Designing a Minibinder for a DUF192 Protein

The binder covers a patch of strands, loops and helical edges on a DUF192 domain-containing protein from Candidatus Giovannonibacteria, a surface that mixes aromatic, aliphatic and charged side chains. Structures and binding changes alike come from a computer model of the interface, and none is measured.

Target sequence, possibly one domain of the protein: MEAPLKTEEETKLIRIDGKKITVKIADTPEERERGLMGVTKVEGYDGMLFIFGADGDVSFWNKETPLDLDLVWIKDKQVLSVDFLPREPQSGLKILPSPGAIDMVLELPAGQAEEIGIMSGALVSLPPELELK

Starting binder, 73 residues: QKKRKYVSYFTKEEMELVERYARRLVRRGKSPEDALTIALETVSFIRRGGDEGYEEYLYSFTPEAAEAFIDSQ

Here is the predicted structure of the unmutated complex.
Amino acid sequence: MEAPLKTEEETKLIRIDGKKITVKIADTPEERERGLMGVTKVEGYDGMLFIFGADGDVSFWNKETPLDLDLVWIKDKQVLSVDFLPREPQSGLKILPSPGAIDMVLELPAGQAEEIGIMSGALVSLPPELELK
Amino acid sequence: QKKRKYVSYFTKEEMELVERYARRLVRRGKSPEDALTIALETVSFIRRGGDEGYEEYLYSFTPEAAEAFIDSQ
């Protein structure tokens, strides 16, 4: 079995109520700006975790996003809620506000939050290198 | 290097600017739907302007700077 030869974006393992989720990290401004824009299929990982460094209100939109997404809003390592962001080609332009201040967002292909069992109140565990002090 | 034209998300302050600009566009005759689209795309474009040489707009991210950039297009 060959390990990936090159890693342009880090892939990390997080857990939500014990369930394993493999994510790419969007931690820099440039990474957060990119998100999953232009991505038609998520393969080799489960989703993207946005890390904002400080809590605040944000709104996500579906511009140039060809994939329907679940948005998992996270604050203080706890899931606040899960919203659905439809893909732009089907729904036209959509924008969703966070449910108040958040410090992380998890983007998953639509339906995956339900399949994994992610619900409001779920506890998020991060690997040590993602623990902010 | 080729960059995306838009960003994935907006801060609260950016959304307040979007709303004010969209309201102005509606008063000038745009449909609400077109006004929102134009405003979102404009604010997203301004935020990433540093890779296009509009760095002063990023440093001065204000309604006046956004309006000046728009007027220059």
């Amino acid at each position: 079995m060959e390990a990936p030869l090159k890693t342009e974006e880090e892939t990390k393992l997080i857990r939500i109520d014990g369930k394993k989720i493999t994510v790419k990290i969007a931690d820099t401004p440039e990474e957060r700006e990119r998100g999953l824009m232009g991505v038609t299929k998520v393969e080799g990982y489960d989703g993207m975790l946005f890390i904002f460094g400080a809590d605040g209100d944000v709104s996500f939109w579906n511009k140039e996003t060809p994939l329907d997404l679940d948005l998992v809003w996270i604050k203080d390592k706890q899931v606040l809620s899960v919203d659905f962001l439809p893909r732009e080609p089907q729904s036209g332009l959509k924008i969703l506000p966070s449910p108040g201040a958040i410090d992380m967002v998890l983007e998953l292909p639509a339906g995956q939050a339900e399949e994994i069992g992610i619900m409001s109140g779920a506890l998020v565990s991060l690997p040590p290198e993602l623990e902010l002090k | 290097q080729k960059k995306r034209k838009y960003v994935s998300y907006f801060t609260k302050e950016e959304m307040e600017l979007v709303e004010r600009y969209a309201r102005r566009l509606v008063r000038r005759g745009k449909s609400p739907e077109d006004a929102l689209t134009i405003a979102l795309e404009t604010v997203s474009f301004i935020r990433r302007g540093g890779d296009e040489g509009y760095e002063e707009y990023l440093y001065s991210f204000t309604p006046e700077a956004a309006e000046a950039f728009i007027d220059s297009q």

Each candidate mutates the parent sequence, meaning the best design so far. Mutated residues always belong to the binder.

Problem: Loop residue K3 has no steady contact with the target. What does K3Q do?

Solution: Predicted binding is essentially unchanged, and the parent stays. Q3 only grazes target E64, so this position probably contributes little.

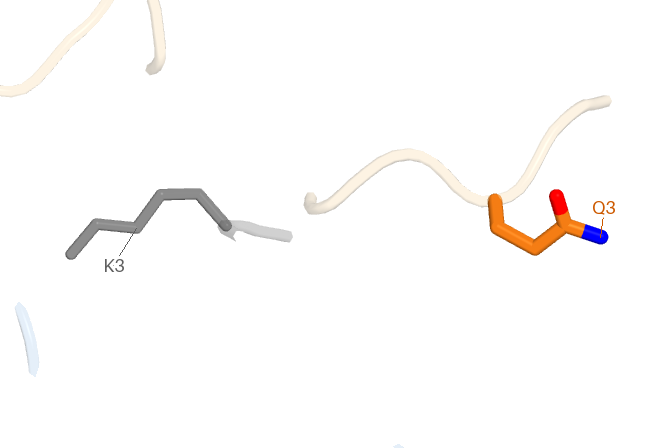
K3Q, with no target residue near enough to draw; close-ups show old side chains in gray, new ones in orange and target residues in blue. In every panel, a dashed line is a polar contact in that particular model; the text follows the consensus of the predictions, so the two can differ.

Problem: Y9, on the binder's strand, hydrogen-bonds to target R32 and rests against R32, F52, V58 and F60. How does Y9E fare?

Solution: It is predicted to diminish binding sharply and is dropped. No reliable pose emerges. A carboxylate is probably a bad substitute for a ring among these largely nonpolar neighbors.

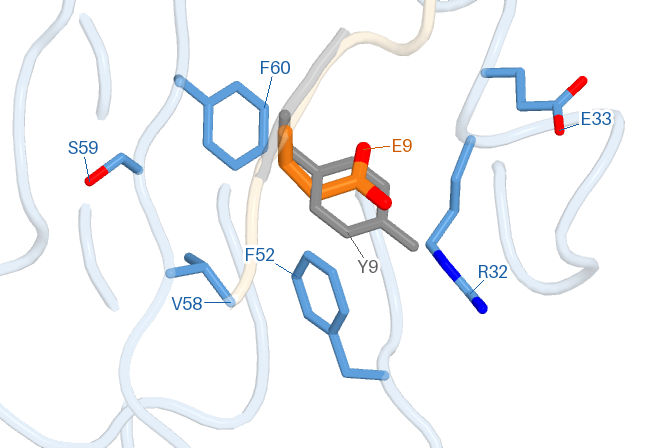
Y9E with target R32, F52, V58 and F60.

Problem: What if Y9K puts a positive charge against the same target residues?

Solution: This is also a far poorer predicted binder, with no dependable pose, and the parent stays. Since both charges fare badly, the lost aromatic packing is the likelier cause.

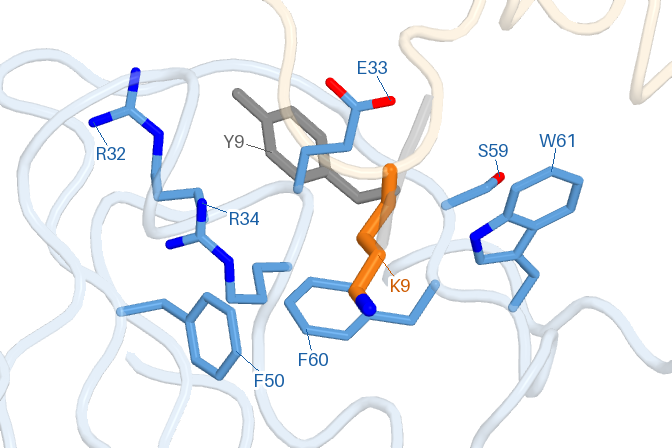
Y9K with target R32, F50 and F60.

Problem: Loop residue V7 leans on target E33 and makes a backbone hydrogen bond to W61. What follows from V7R?

Solution: The mutation is predicted to boost binding and joins the parent sequence. R7 keeps both contacts, while binder S8 gains packing on target F60 and loses a hydrogen bond to the R32 backbone. A positive side chain plausibly suits acidic E33, although no salt bridge appears at this stage.

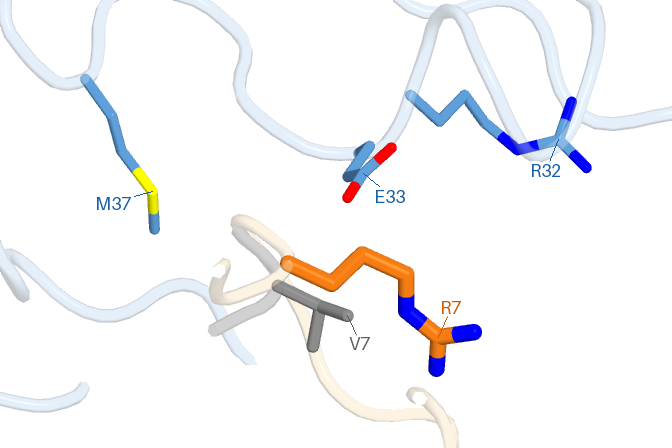
V7R with target R32, E33 and M37.

Problem: Loop residue Y6 lies against target M37, W61, K63 and E64, and Y9 against R32, F52, V58 and F60. What do Y6H and Y9Q do together?

Solution: The pair is expected to hurt badly and is discarded. The model cannot place this binder with confidence. Losing the ring at position 9 might be enough, so the effect of Y6H remains unknown.

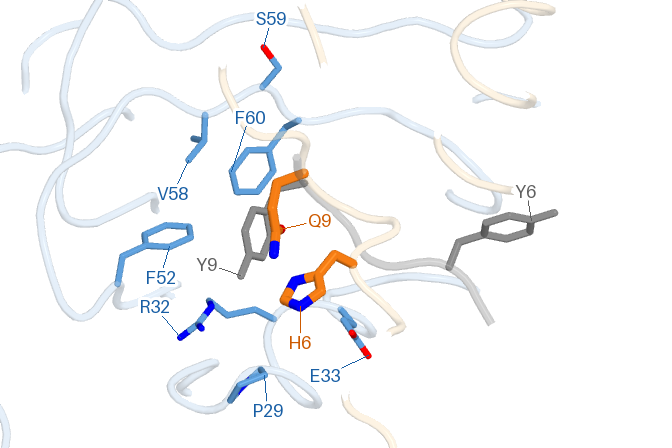
Y6H and Y9Q with target R32, F52, V58 and F60.

Problem: R7 contacts target E33 and W61. Strand residue F10 pairs backbone to backbone with S59 and touches W61 and I95. How do R7L and F10P fare?

Solution: They make a much poorer predicted binder, without a trustworthy pose, and are rejected. Proline lacks an amide hydrogen and probably disrupts the strand pairing, though R7L may share the blame.

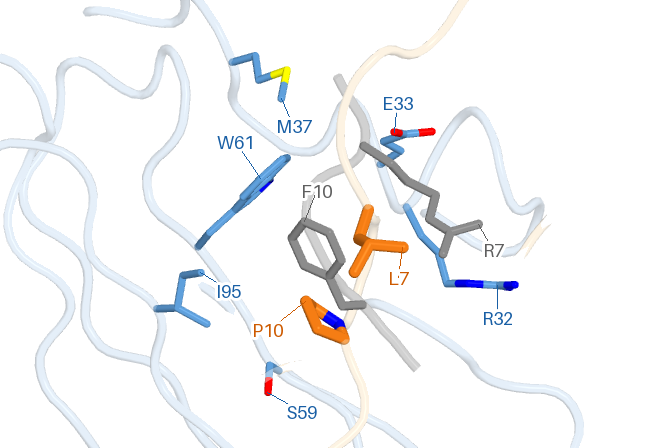
R7L and F10P with target E33, S59, W61 and I95.

Problem: E41, in the second helix, touches target W61 and forms a salt bridge with K63. What does E41R do?

Solution: Reversing the charge is predicted to diminish binding, so E41 stays. R41 still touches W61 but brings a positive charge near K63, likely replacing attraction with repulsion.

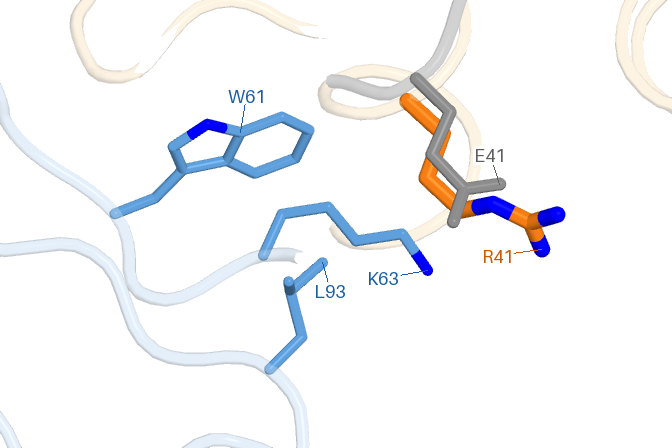
E41R with target W61, K63 and L93.

Problem: Loop residue K5 only brushes target E33 and R34. What happens with K5D?

Solution: It is expected to hurt greatly and is not kept. No convincing pose is found. Repulsion from E33 is possible, but such faint contacts do not explain so large a loss.

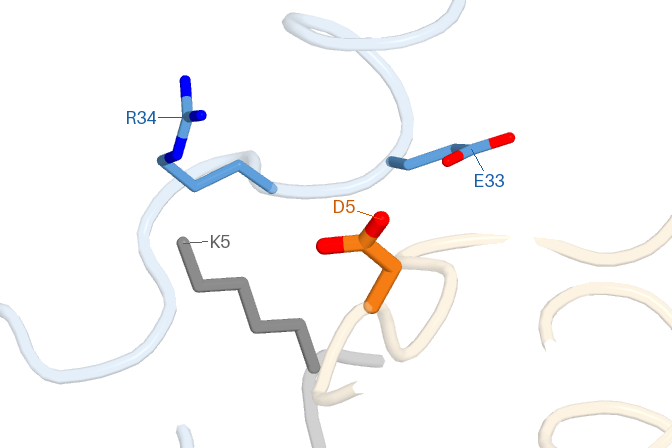
K5D with target E33 and R34.

Problem: Loop residue S8 shares backbone hydrogen bonds with target E33 and W61, bonds to the R34 backbone, and touches F50 and F60. How does S8R compare?

Solution: It is a better predicted binder and becomes the parent sequence. R8 keeps the E33 and W61 bonds and the aromatic contacts. It adds packing on R34 and M37, hydrogen bonds to T65 and the W61 backbone, and a salt bridge with E107, while binder Y6 loses touch with M37. The longer side chain probably engages more of this site than serine does.

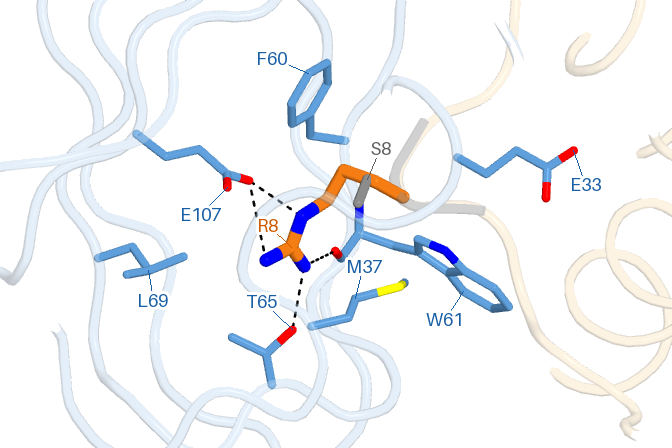
S8R with target M37, W61, T65 and E107.

Problem: E41 and S44, both in the second helix, touch target W61, and E41 also pairs with K63. What is the effect of E41L with S44D?

Solution: Together they are predicted to boost binding, and both are carried forward. Each still touches W61, the salt bridge disappears, and binder Y6 regains target M37. Leucine may suit the tryptophan ring, but this candidate cannot divide the credit.

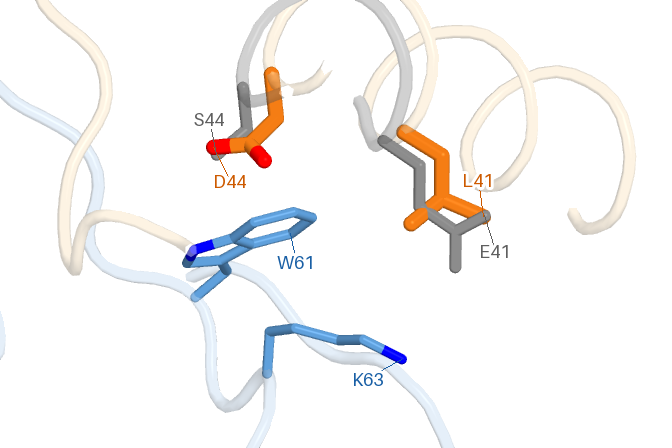
E41L and S44D with target W61 and K63.

Problem: K12, in the first helix, touches target D57 and bonds to it backbone to backbone. L40, in the second, meets W61, L93 and I95. What do K12R and L40F do?

Solution: The combination is expected to hurt severely and is dropped. R12 trades its backbone bond for a salt bridge with D57, and F40 loses L93. Binder F10 and M15 lose target I95, and binder D44 loses W61. The bulkier ring may pry the surfaces apart, though neither mutation is tested alone.

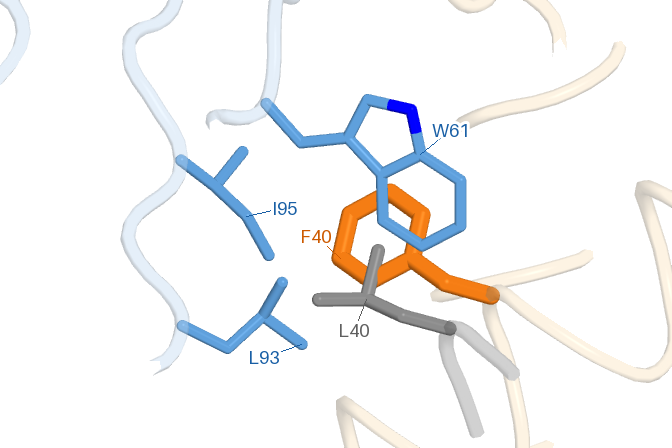
L40F with target W61, L93 and I95.

Problem: Y59, in the binder's third helix, has no lasting target contact. What does Y59F do?

Solution: Removing the hydroxyl is expected to help, and F59 enters the parent sequence. It makes no lasting contact either, so the interface does not explain the gain. An effect on the binder's own fold is possible.

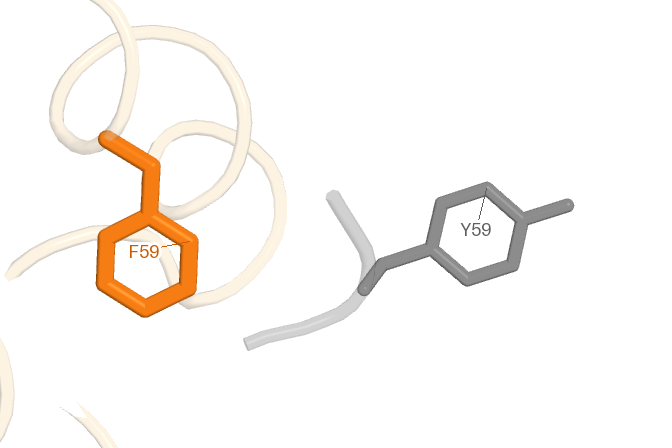
Y59F, with no target residue near enough to draw.

Problem: D44 rests on target W61. What happens when D44S restores the starting residue?

Solution: The result is a poorer predicted binder, so D44 stays. S44 still touches W61, but binder Y6 loses target M37, and binder E67 loses both a salt bridge with K63 and its closeness to acidic E88. Aspartate therefore seems useful alongside L41, perhaps by positioning other contacts.

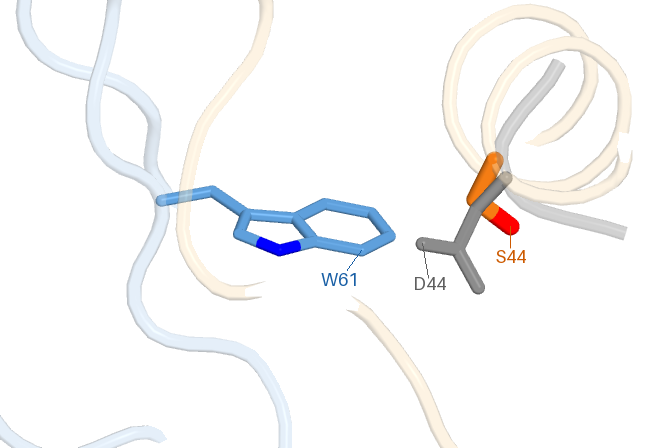
D44S with target W61.

Problem: K5 grazes target R34, while F10 pairs with S59 and touches W61 and I95. How do K5A and F10P fare?

Solution: They are predicted to diminish binding steeply and are discarded. The pose is again uncertain. Proline is the shared suspect in both F10P candidates, but position 5 has also appeared sensitive.

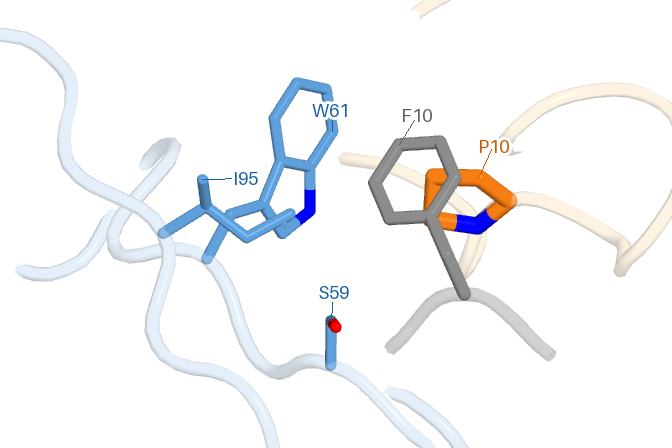
F10P with target S59, W61 and I95.

Problem: Binder L36, in the second helix, just reaches target I95. What does L36Y do?

Solution: It is expected neither to help nor to hurt, and the parent stays. Y36 finds no steady contact, suggesting a position at the interface's margin.

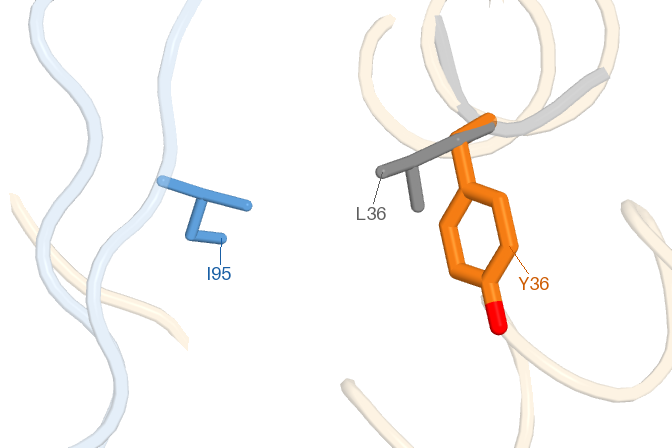
Binder L36Y with target I95.

Problem: R8 contacts target E33, M37, F50, F60, W61, T65 and E107. E67, in the fourth helix, pairs with K63 and lies near E88. What do R8E and E67N do?

Solution: This pair is expected to hurt and is rejected. E8 bonds to the backbones of target L36 and M37, but loses its bonds to E33 and T65 and sits near like-charged E107. N67 keeps only a hydrogen bond to K63, and binder Y6 loses W61. Repulsion from E107 is plausible, though either mutation could be responsible.

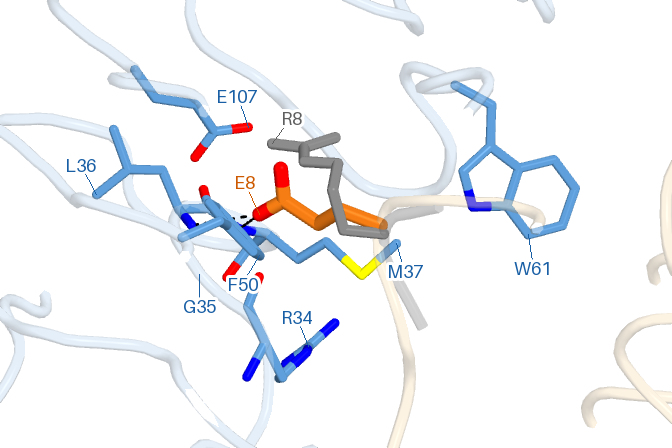
R8E with target L36, M37, W61 and E107.

Problem: R8 reaches target T65 and E107 while its backbone pairs with E33 and W61. How does R8T compare?

Solution: Predicted binding is about level, so R8 stays. T8 gives up M37, T65 and E107 but keeps the backbone pairing and touches F50 and F60. It hydrogen-bonds to the target backbone from R32 through G35, and binder Y9 regains its bond to R32. These bonds apparently compensate, making the salt bridge optional.

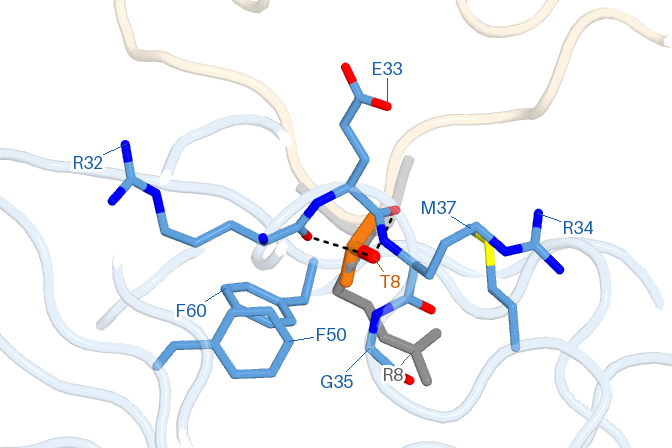
R8T with target R32, E33, R34 and G35.

Problem: Y9 now nestles against target F50, F52, V58 and F60. What does Y9D do?

Solution: It gives a far poorer predicted binder and is dropped. D9 touches only F52 and F60, and binder R8 loses its backbone bond to target E33. A short, charged side chain probably cannot fill this nonpolar site.

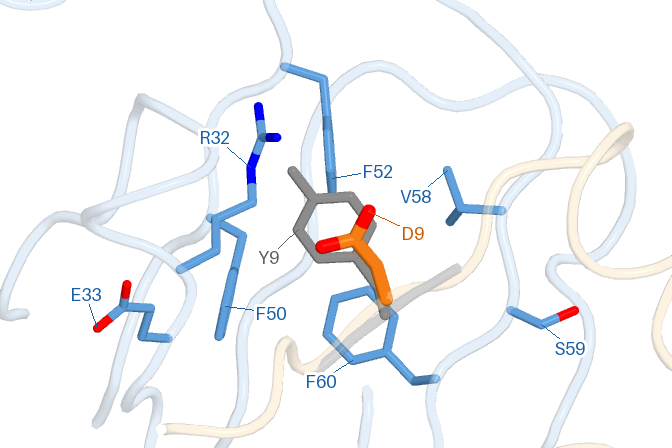
Y9D with target F50, F52, V58 and F60.

The best design carries V7R, S8R, E41L, S44D and Y59F. It is a far better predicted binder than the start, with a confidently modelled interface in which R7 forms a salt bridge with target E33.

Final sequence: QKKRKYRRYFTKEEMELVERYARRLVRRGKSPEDALTIALLTVDFIRRGGDEGYEEYLFSFTPEAAEAFIDSQ

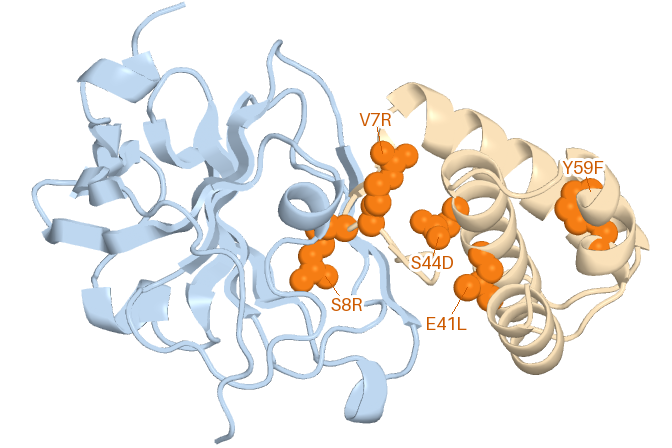
The final complex, with the target pale blue, the binder pale orange and side chains that differ from the start as orange spheres.

The predictions favor a binder whose positions 6 to 12 run along the target, making backbone hydrogen bonds to E33, W61, S59 and D57. They favor tyrosine at position 9, against target F50, F52, V58 and F60, arginine at 7 beside E33, and either arginine or threonine at 8 for hydrogen bonding. Around target W61, the preferred design places Y6, F10, L40, L41 and D44, with binder E67 pairing with target K63. Phenylalanine at binder position 59 is favored without a steady contact.

The predictions argue against charged replacements at position 9, aspartate at 5, and arginine at 41 near target K63. Proline at 10, glutamine at 9, glutamate at 8 and phenylalanine at 40 also look risky, though each is tested only alongside another mutation.